Nanobody variants against the sulfur reduction protein DsrE

The target is DsrE from Nitrospirota: MSRYLVVASRDIAEYKGGDSLFDLSESLGKNQGNVFLFLVENGVLCARENSHFSSRMTDLASVGIQILADDVSCRARGIRRLTPGVHFSGMDELADAIGLGFDNIYWY

The starting nanobody, numbered sequentially along its chain, is the first template: QVQLVESGGGVVQPGRSLRLSCAASGFTESIRKAGWYRQAPGKQRELVASIRIAWGVINYADSVKGRFTISRDNSKNTMYLQMNSLKPEDTAVYYCATKERSYLTGTDSDHWGQGTQVTVSS

All structures and binding outcomes described here come from computation, not measurement.

1. The first mutant combines Y103→D, T105→E and G106→N in the binder's CDR3. Y103 rests against target R80 and F88 and hydrogen-bonds with R75 and R80, while the other two only graze R75. Predicted affinity declines from the template. D103 keeps only a marginal contact with target R75, and E105 and N106 have no stable partner. Loss of the ring is a plausible cause, although it is not isolated here.

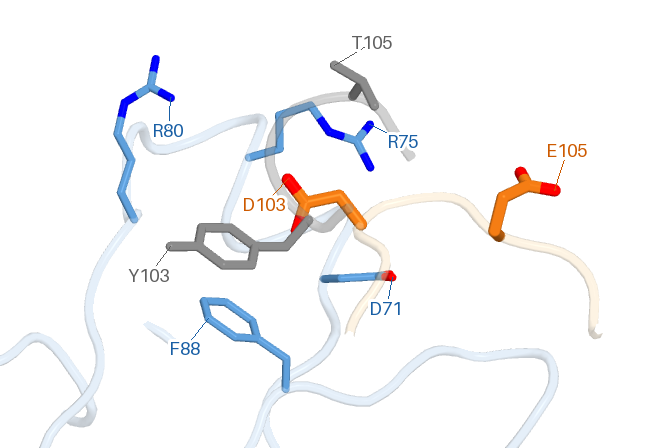
Y103→D and T105→E near target D71, R75, R80 and F88, with old side chains in gray, new ones in orange and target residues in blue. In every panel, a dashed line is a polar contact in that particular model; the text goes by what most predictions agree on, which may be fewer bonds.

2. R32→I, W55→N and Y103→E alter all three binder loops. R32 forms a salt bridge with target E93, and Y103 lies against target R80 and F88. W55 sits among target L5, F36, F38, L68, E93, L94 and A97 and hydrogen-bonds to S89. Computed affinity turns out far lower. The mutant cannot be placed reliably on the target, and the loss cannot be assigned to any one replacement.

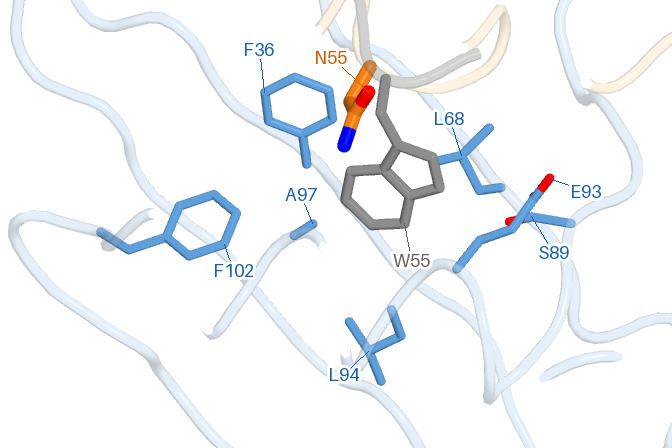
W55→N, laid onto the template's pose, among target F36, L68, L94 and A97.

3. A54→T enlarges a CDR2 residue that brushes target F36, Q66 and L68. In the prediction, this mutant looks no different in affinity, and it is not retained. T54 meets target L68 and hydrogen-bonds to E93, but binder W55 loses its contacts with target S89 and L94 while gaining others. The gains and losses may cancel.

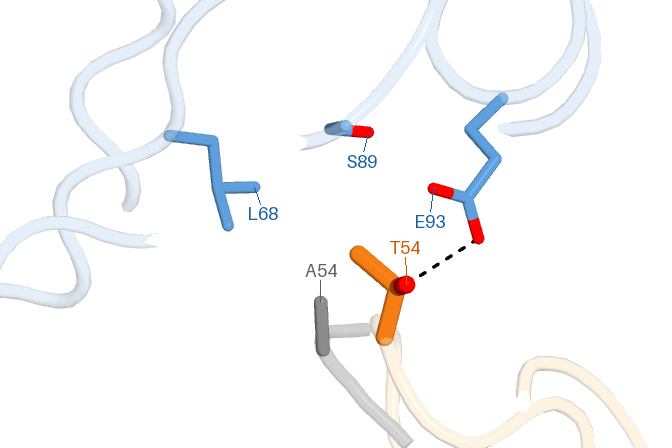
A54→T beside target L68, S89 and E93.

4. R101→A removes a CDR3 side chain that forms salt bridges with target D71 and D92. Predicted affinity shows no real departure from the template, which is kept. A101 has no lasting contact, while binder R52 now pairs with target D92. This may compensate, or the original bridges may be worth little once the cost of desolvating their charges is paid.

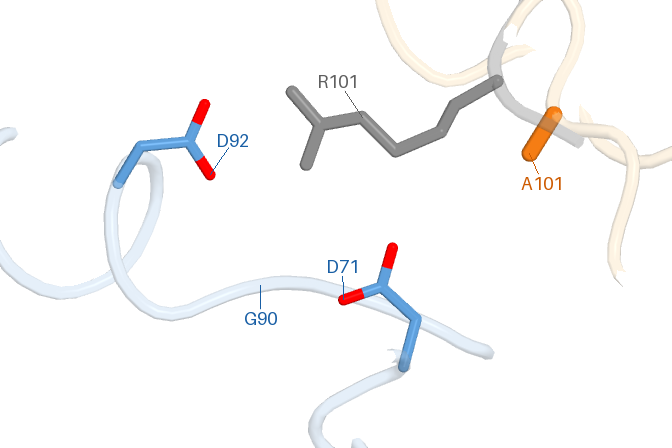
R101→A beside target D71, G90 and D92.

5. R52→K and V57→A in CDR2 accompany R101→G. R52 pairs with target D96, V57 touches target L100, and R101 bridges to target D71 and D92. Modelled affinity comes out lower. No dependable binding geometry emerges, so contacts cannot explain the result. The tolerance of alanine at binder position 101 casts suspicion on the CDR2 pair, though glycine could also loosen CDR3.

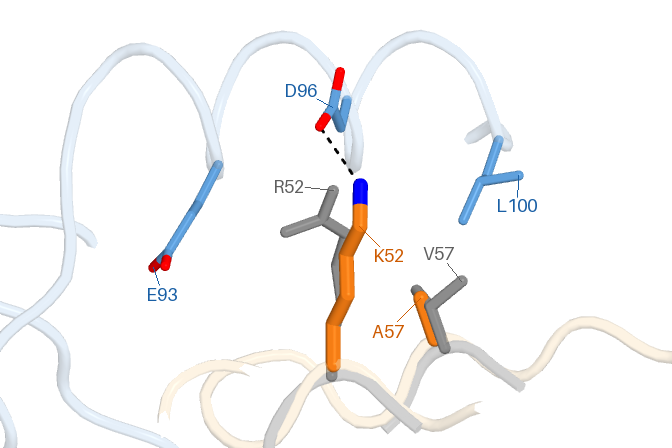
R52→K and V57→A near target E93, D96 and L100.

6. R52→L, W55→P and Y103→H replace the binder's partners for target D96, the hydrophobic patch around F36, and R80 and F88, respectively. This mutant looks like a large step backward in predicted binding, and its position on the target is uncertain. Proline cannot fill the space of an indole and may distort CDR2, but the other replacements could also contribute.

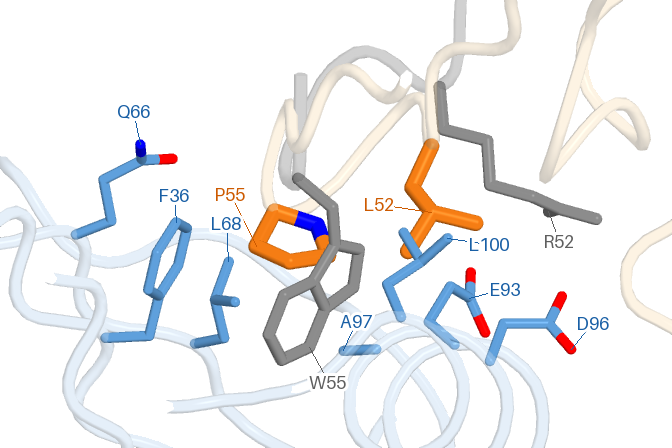
W55→P and R52→L near target F36, L68, E93 and D96.

7. W55→E alone changes the CDR2 residue lodged between the target's strand residues L5, F36, F38 and L68 and its helical residues E93, L94 and A97. The prediction is a steep decline from the template, with no credible bound arrangement. Glutamate probably fails because it removes a broad nonpolar surface and brings a negative charge to a hydrophobic site beside target E93.

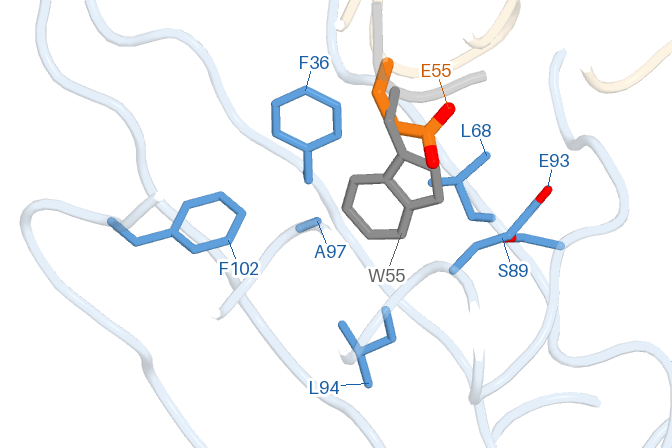
W55→E, laid onto the template's pose, among target F36, L68, E93 and L94.

8. T105→W puts a bulky ring at a CDR3 position that only skims target R75. Affinity is computed to be lower. W105 finds no stable partner, and packing is lost between binder Y103 and target F88 and between binder R32 and target E93. Although some other contacts form, the ring seems to disturb the interface without contributing to it.

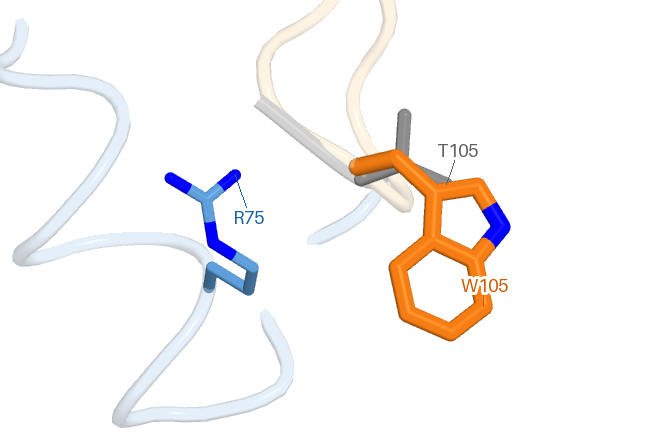
T105→W beside target R75.

9. R52→Y, W55→N and T105→Y change the binder residues that pair with target D96, cover the hydrophobic patch and graze R75. As modelled, this mutant is a major setback, and it has no well-defined pose. Removal of the tryptophan is the likeliest cause, given mutant 7, although its share cannot be separated.

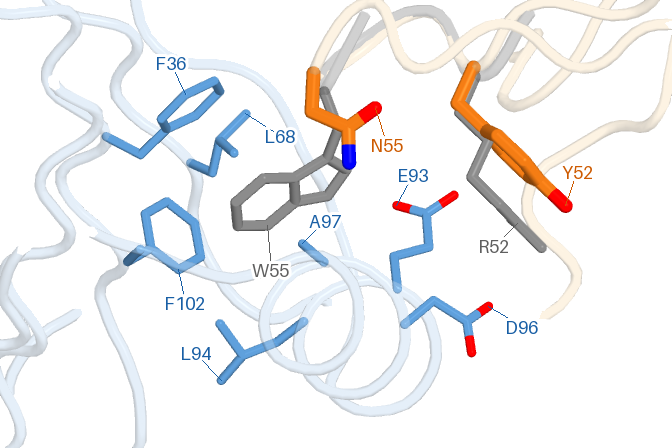
W55→N and R52→Y, laid onto the template's pose, near target F36, L68, E93 and D96.

10. R32→H replaces the CDR1 arginine that lies against target E93 and forms a salt bridge with it. Predicted affinity improves, and this mutant becomes the template. H32 keeps the packing without the bridge, while binder R101 exchanges target D71 for E93 as a partner. The compact ring may fit better here, leaving the acid available to other binder residues.

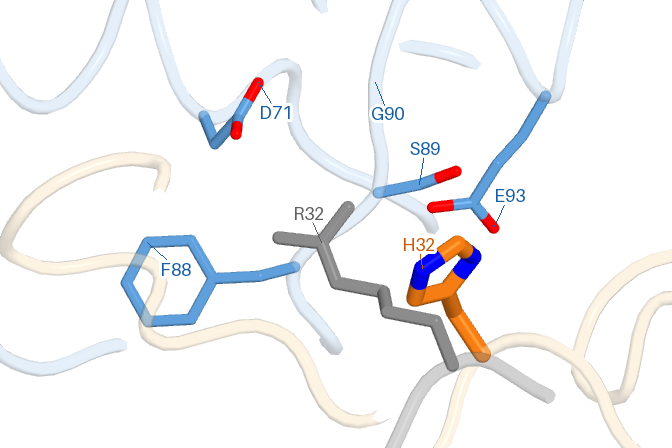
R32→H near target D71, F88, S89 and E93.

11. Y103→F removes a single hydroxyl. In the new template, Y103 contacts target D71, F88 and S89 and hydrogen-bonds to E93 and, through its own backbone, to R75. Computed affinity turns out lower. F103 still touches target D71 and F88 but makes neither hydrogen bond, which suggests that the hydroxyl helps to anchor the loop.

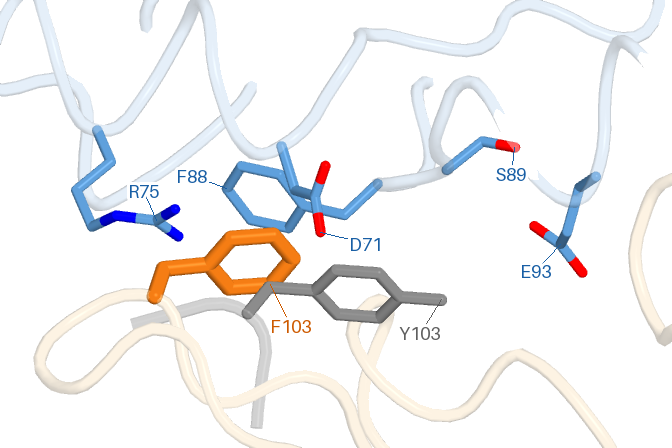
Y103→F among target D71, R75, F88, S89 and E93.

12. I58→T and G106→E accompany Y103→F. I58 lightly touches target L100, G106 skims target D71 and R75, and Y103 hydrogen-bonds to target R75 and E93. The mutant looks like a step backward in expected affinity. F103 shifts onto target R75, G78, I79 and R80, T58 has no regular partner, and E106 only grazes target R75. The missing hydroxyl may again be enough to explain the decline.

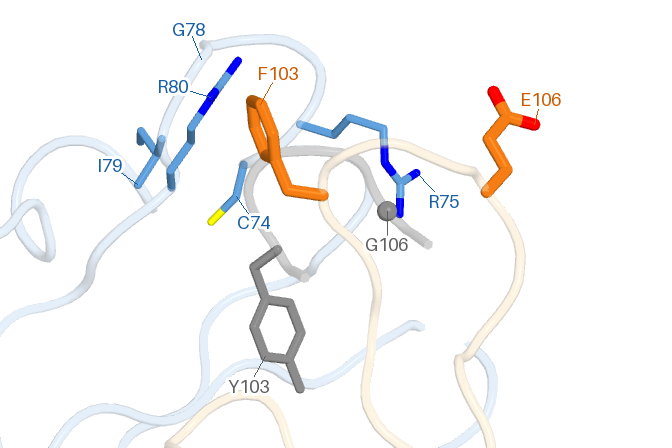
Y103→F and G106→E near target R75, G78, I79 and R80, with the template laid onto the new pose.

13. W55→Q, Y103→M and G106→W replace the binder's tryptophan in the hydrophobic patch, its tyrosine against target F88 and its glycine near target R75. Predicted affinity falls far below that of the template, and no trustworthy complex is obtained. The loss of both aromatic anchors is the probable reason.

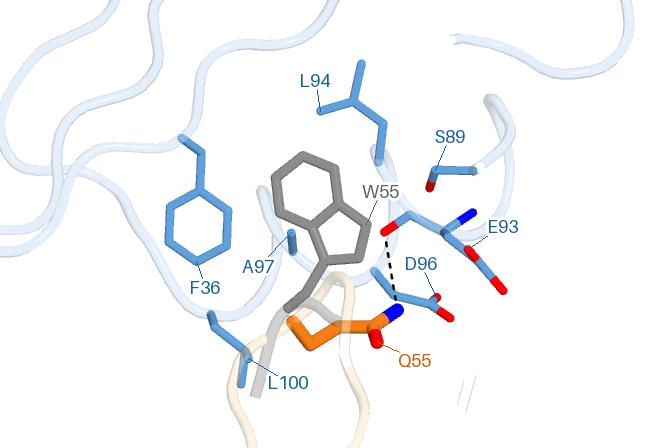
W55→Q among target F36, S89, E93, L94 and A97.

14. R52→L, A54→N and G56→Q surround W55 in the binder's CDR2. R52 touches target E93 and pairs with D96, A54 brushes target F36, Q66, L68 and E93, and G56 has no stable contact. Modelled affinity turns out much higher, and all three enter the template. L52 lies along the target helix at E93, D96 and A97, N54 meets target L68 and hydrogen-bonds to E93, and Q56 makes only glancing contacts. Binder W55 and V57 also reach target R3. The loop appears to seat more closely, though no single replacement can be credited.

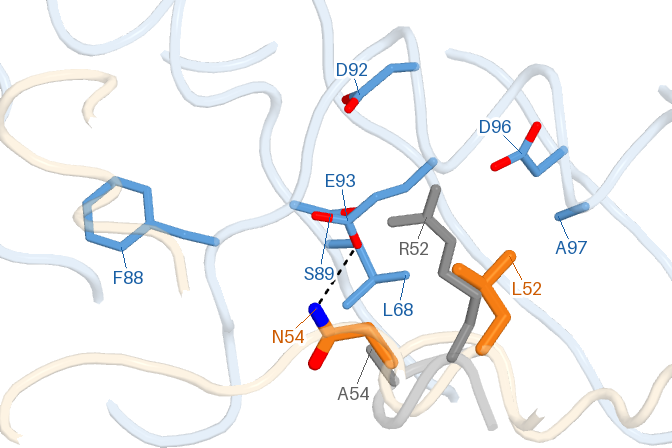
R52→L and A54→N near target L68, E93, D96 and A97.

15. Y103→K substitutes a flexible cation for the ring that now rests on target D71, F88, S89 and E93. The mutant looks much weaker in the prediction. K103 scarcely reaches target R80 and F88, and binder N54 loses its hydrogen bond to target E93. Lysine presumably cannot reproduce the flat packing surface, and the disturbance seems to spread to CDR2.

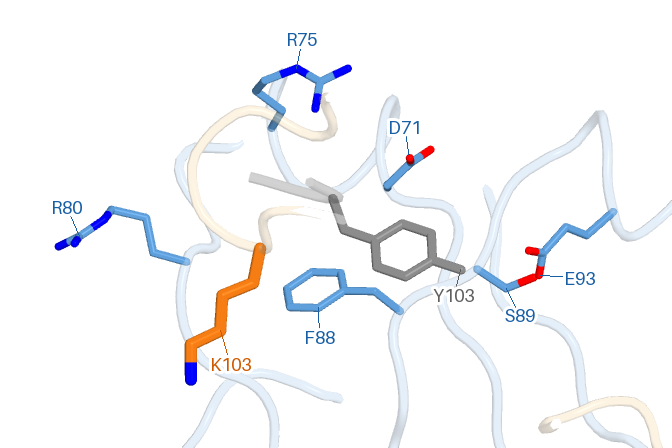
Y103→K near target D71, R80, F88 and E93.

16. H32→K and K33→R in CDR1 are combined with Q56→T. H32 rests on target E93, K33 grazes target D96, and Q56 skims target R3, N34, F36 and Q66. Predicted affinity stays about level, and the template stands. K32 and R33 form salt bridges with target D92 and D96, respectively, while T56 remains peripheral. Binder L52 loses packing and N54 its bond to target E93, which may offset the new charge pairs.

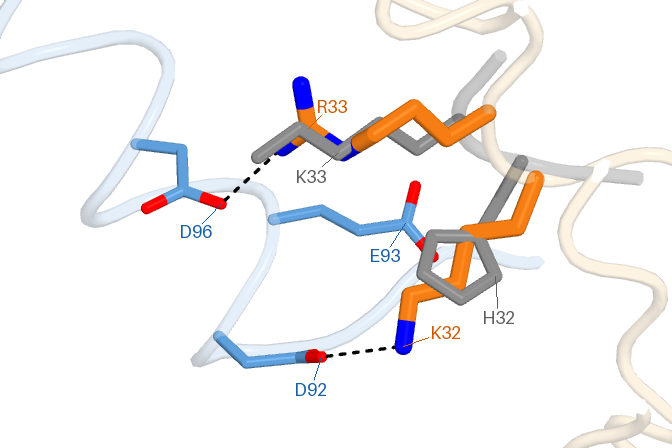
H32→K and K33→R beside target D92, E93 and D96.

17. Y103→E places an acid where the tyrosine contacts target D71, F88, S89 and E93. Computed affinity comes out far lower. E103 hardly touches target R80 and F88, and CDR2 loses the same contacts as in mutant 15. Repulsion from the target's acids may contribute, but the similar result with lysine points to the missing tyrosine.

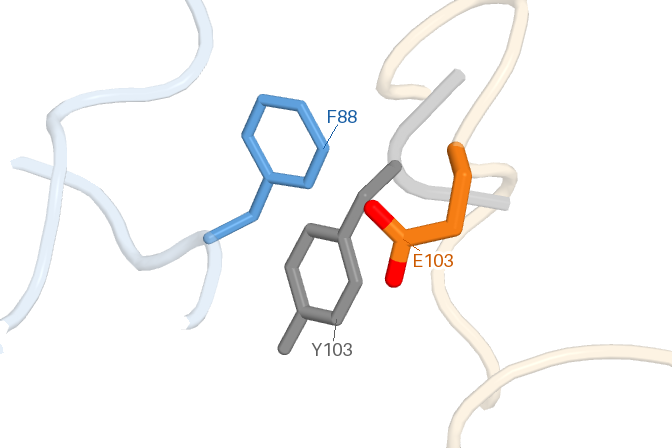
Y103→E beside target F88, with the template laid onto the new pose.

18. Y103→G removes the side chain altogether from its seat against target F88 and E93. This looks like a large loss of predicted affinity. G103 has only faint contacts with target R75, I79 and F88, and the same CDR2 contacts disappear. Since glycine adds no charge, lost packing and hydrogen bonding are the likely common cause.

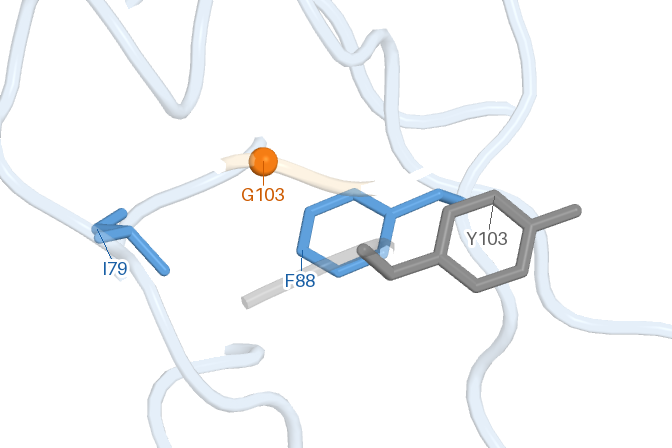
Y103→G near target I79 and F88, with the template laid onto the new pose.

19. Y103→E, L104→D and G106→Q make CDR3 more polar. Y103 sits against target F88 and E93, L104 leans on target R80 and F88, and G106 brushes target R75. The computed result is a sharp decline from the template. E103 forms a salt bridge with target R81, while D104 and Q106 make hydrogen bonds with target R80 and I79, respectively. These polar contacts apparently cannot make up for those of the tyrosine.

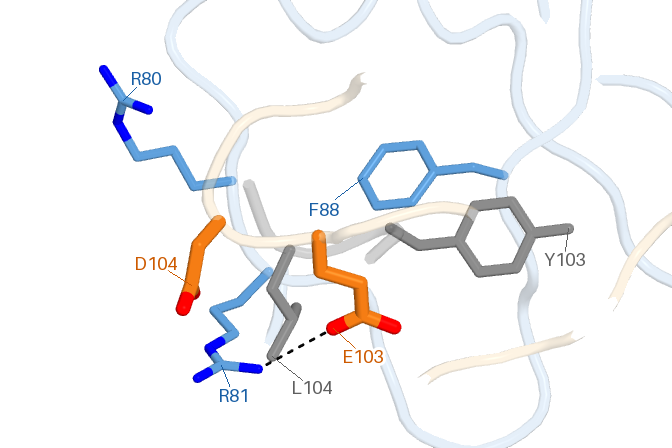
Y103→E and L104→D near target R80, R81 and F88, with the template laid onto the new pose.

The best design is mutant 14, which carries R32→H, R52→L, A54→N and G56→Q and is predicted to bind far better than the starting nanobody: QVQLVESGGGVVQPGRSLRLSCAASGFTESIHKAGWYRQAPGKQRELVASILINWQVINYADSVKGRFTISRDNSKNTMYLQMNSLKPEDTAVYYCATKERSYLTGTDSDHWGQGTQVTVSS

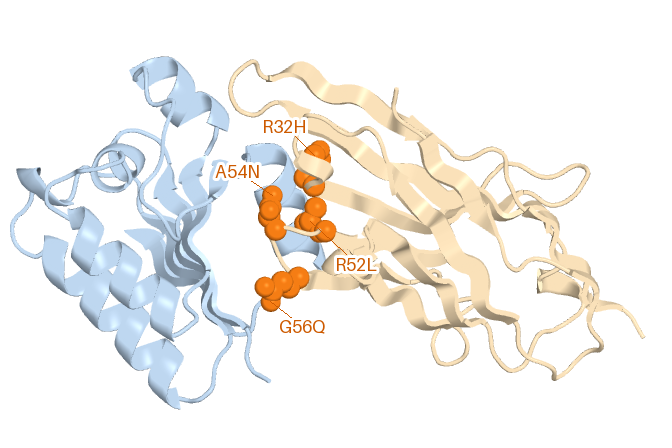
The final complex, with the target in pale blue, the binder in pale orange and side chains that differ from the start as orange spheres.

The predictions favor a binder built on two aromatic anchors. W55 fills the hydrophobic patch between the target's strands and helix, and every mutant lacking it fares far worse. Y103 lies against target F88 and hydrogen-bonds to E93; phenylalanine is a poorer substitute, and lysine, glutamate and glycine are much poorer. Around these anchors, the favored binder residues are histidine at position 32 and, as a group, a nonpolar L52, a hydrogen-bonding N54 and a peripheral Q56. Binder V57 and N59 cover target L100, and binder L104 covers target R80 and F88.

Salt bridges appear to matter less than fit, since removing those of binder R101, or adding others at positions 32 and 33 alongside Q56→T, leaves predicted affinity about the same. The predictions argue against tryptophan at binder position 105 and, above all, against trading either aromatic anchor for a small or charged side chain.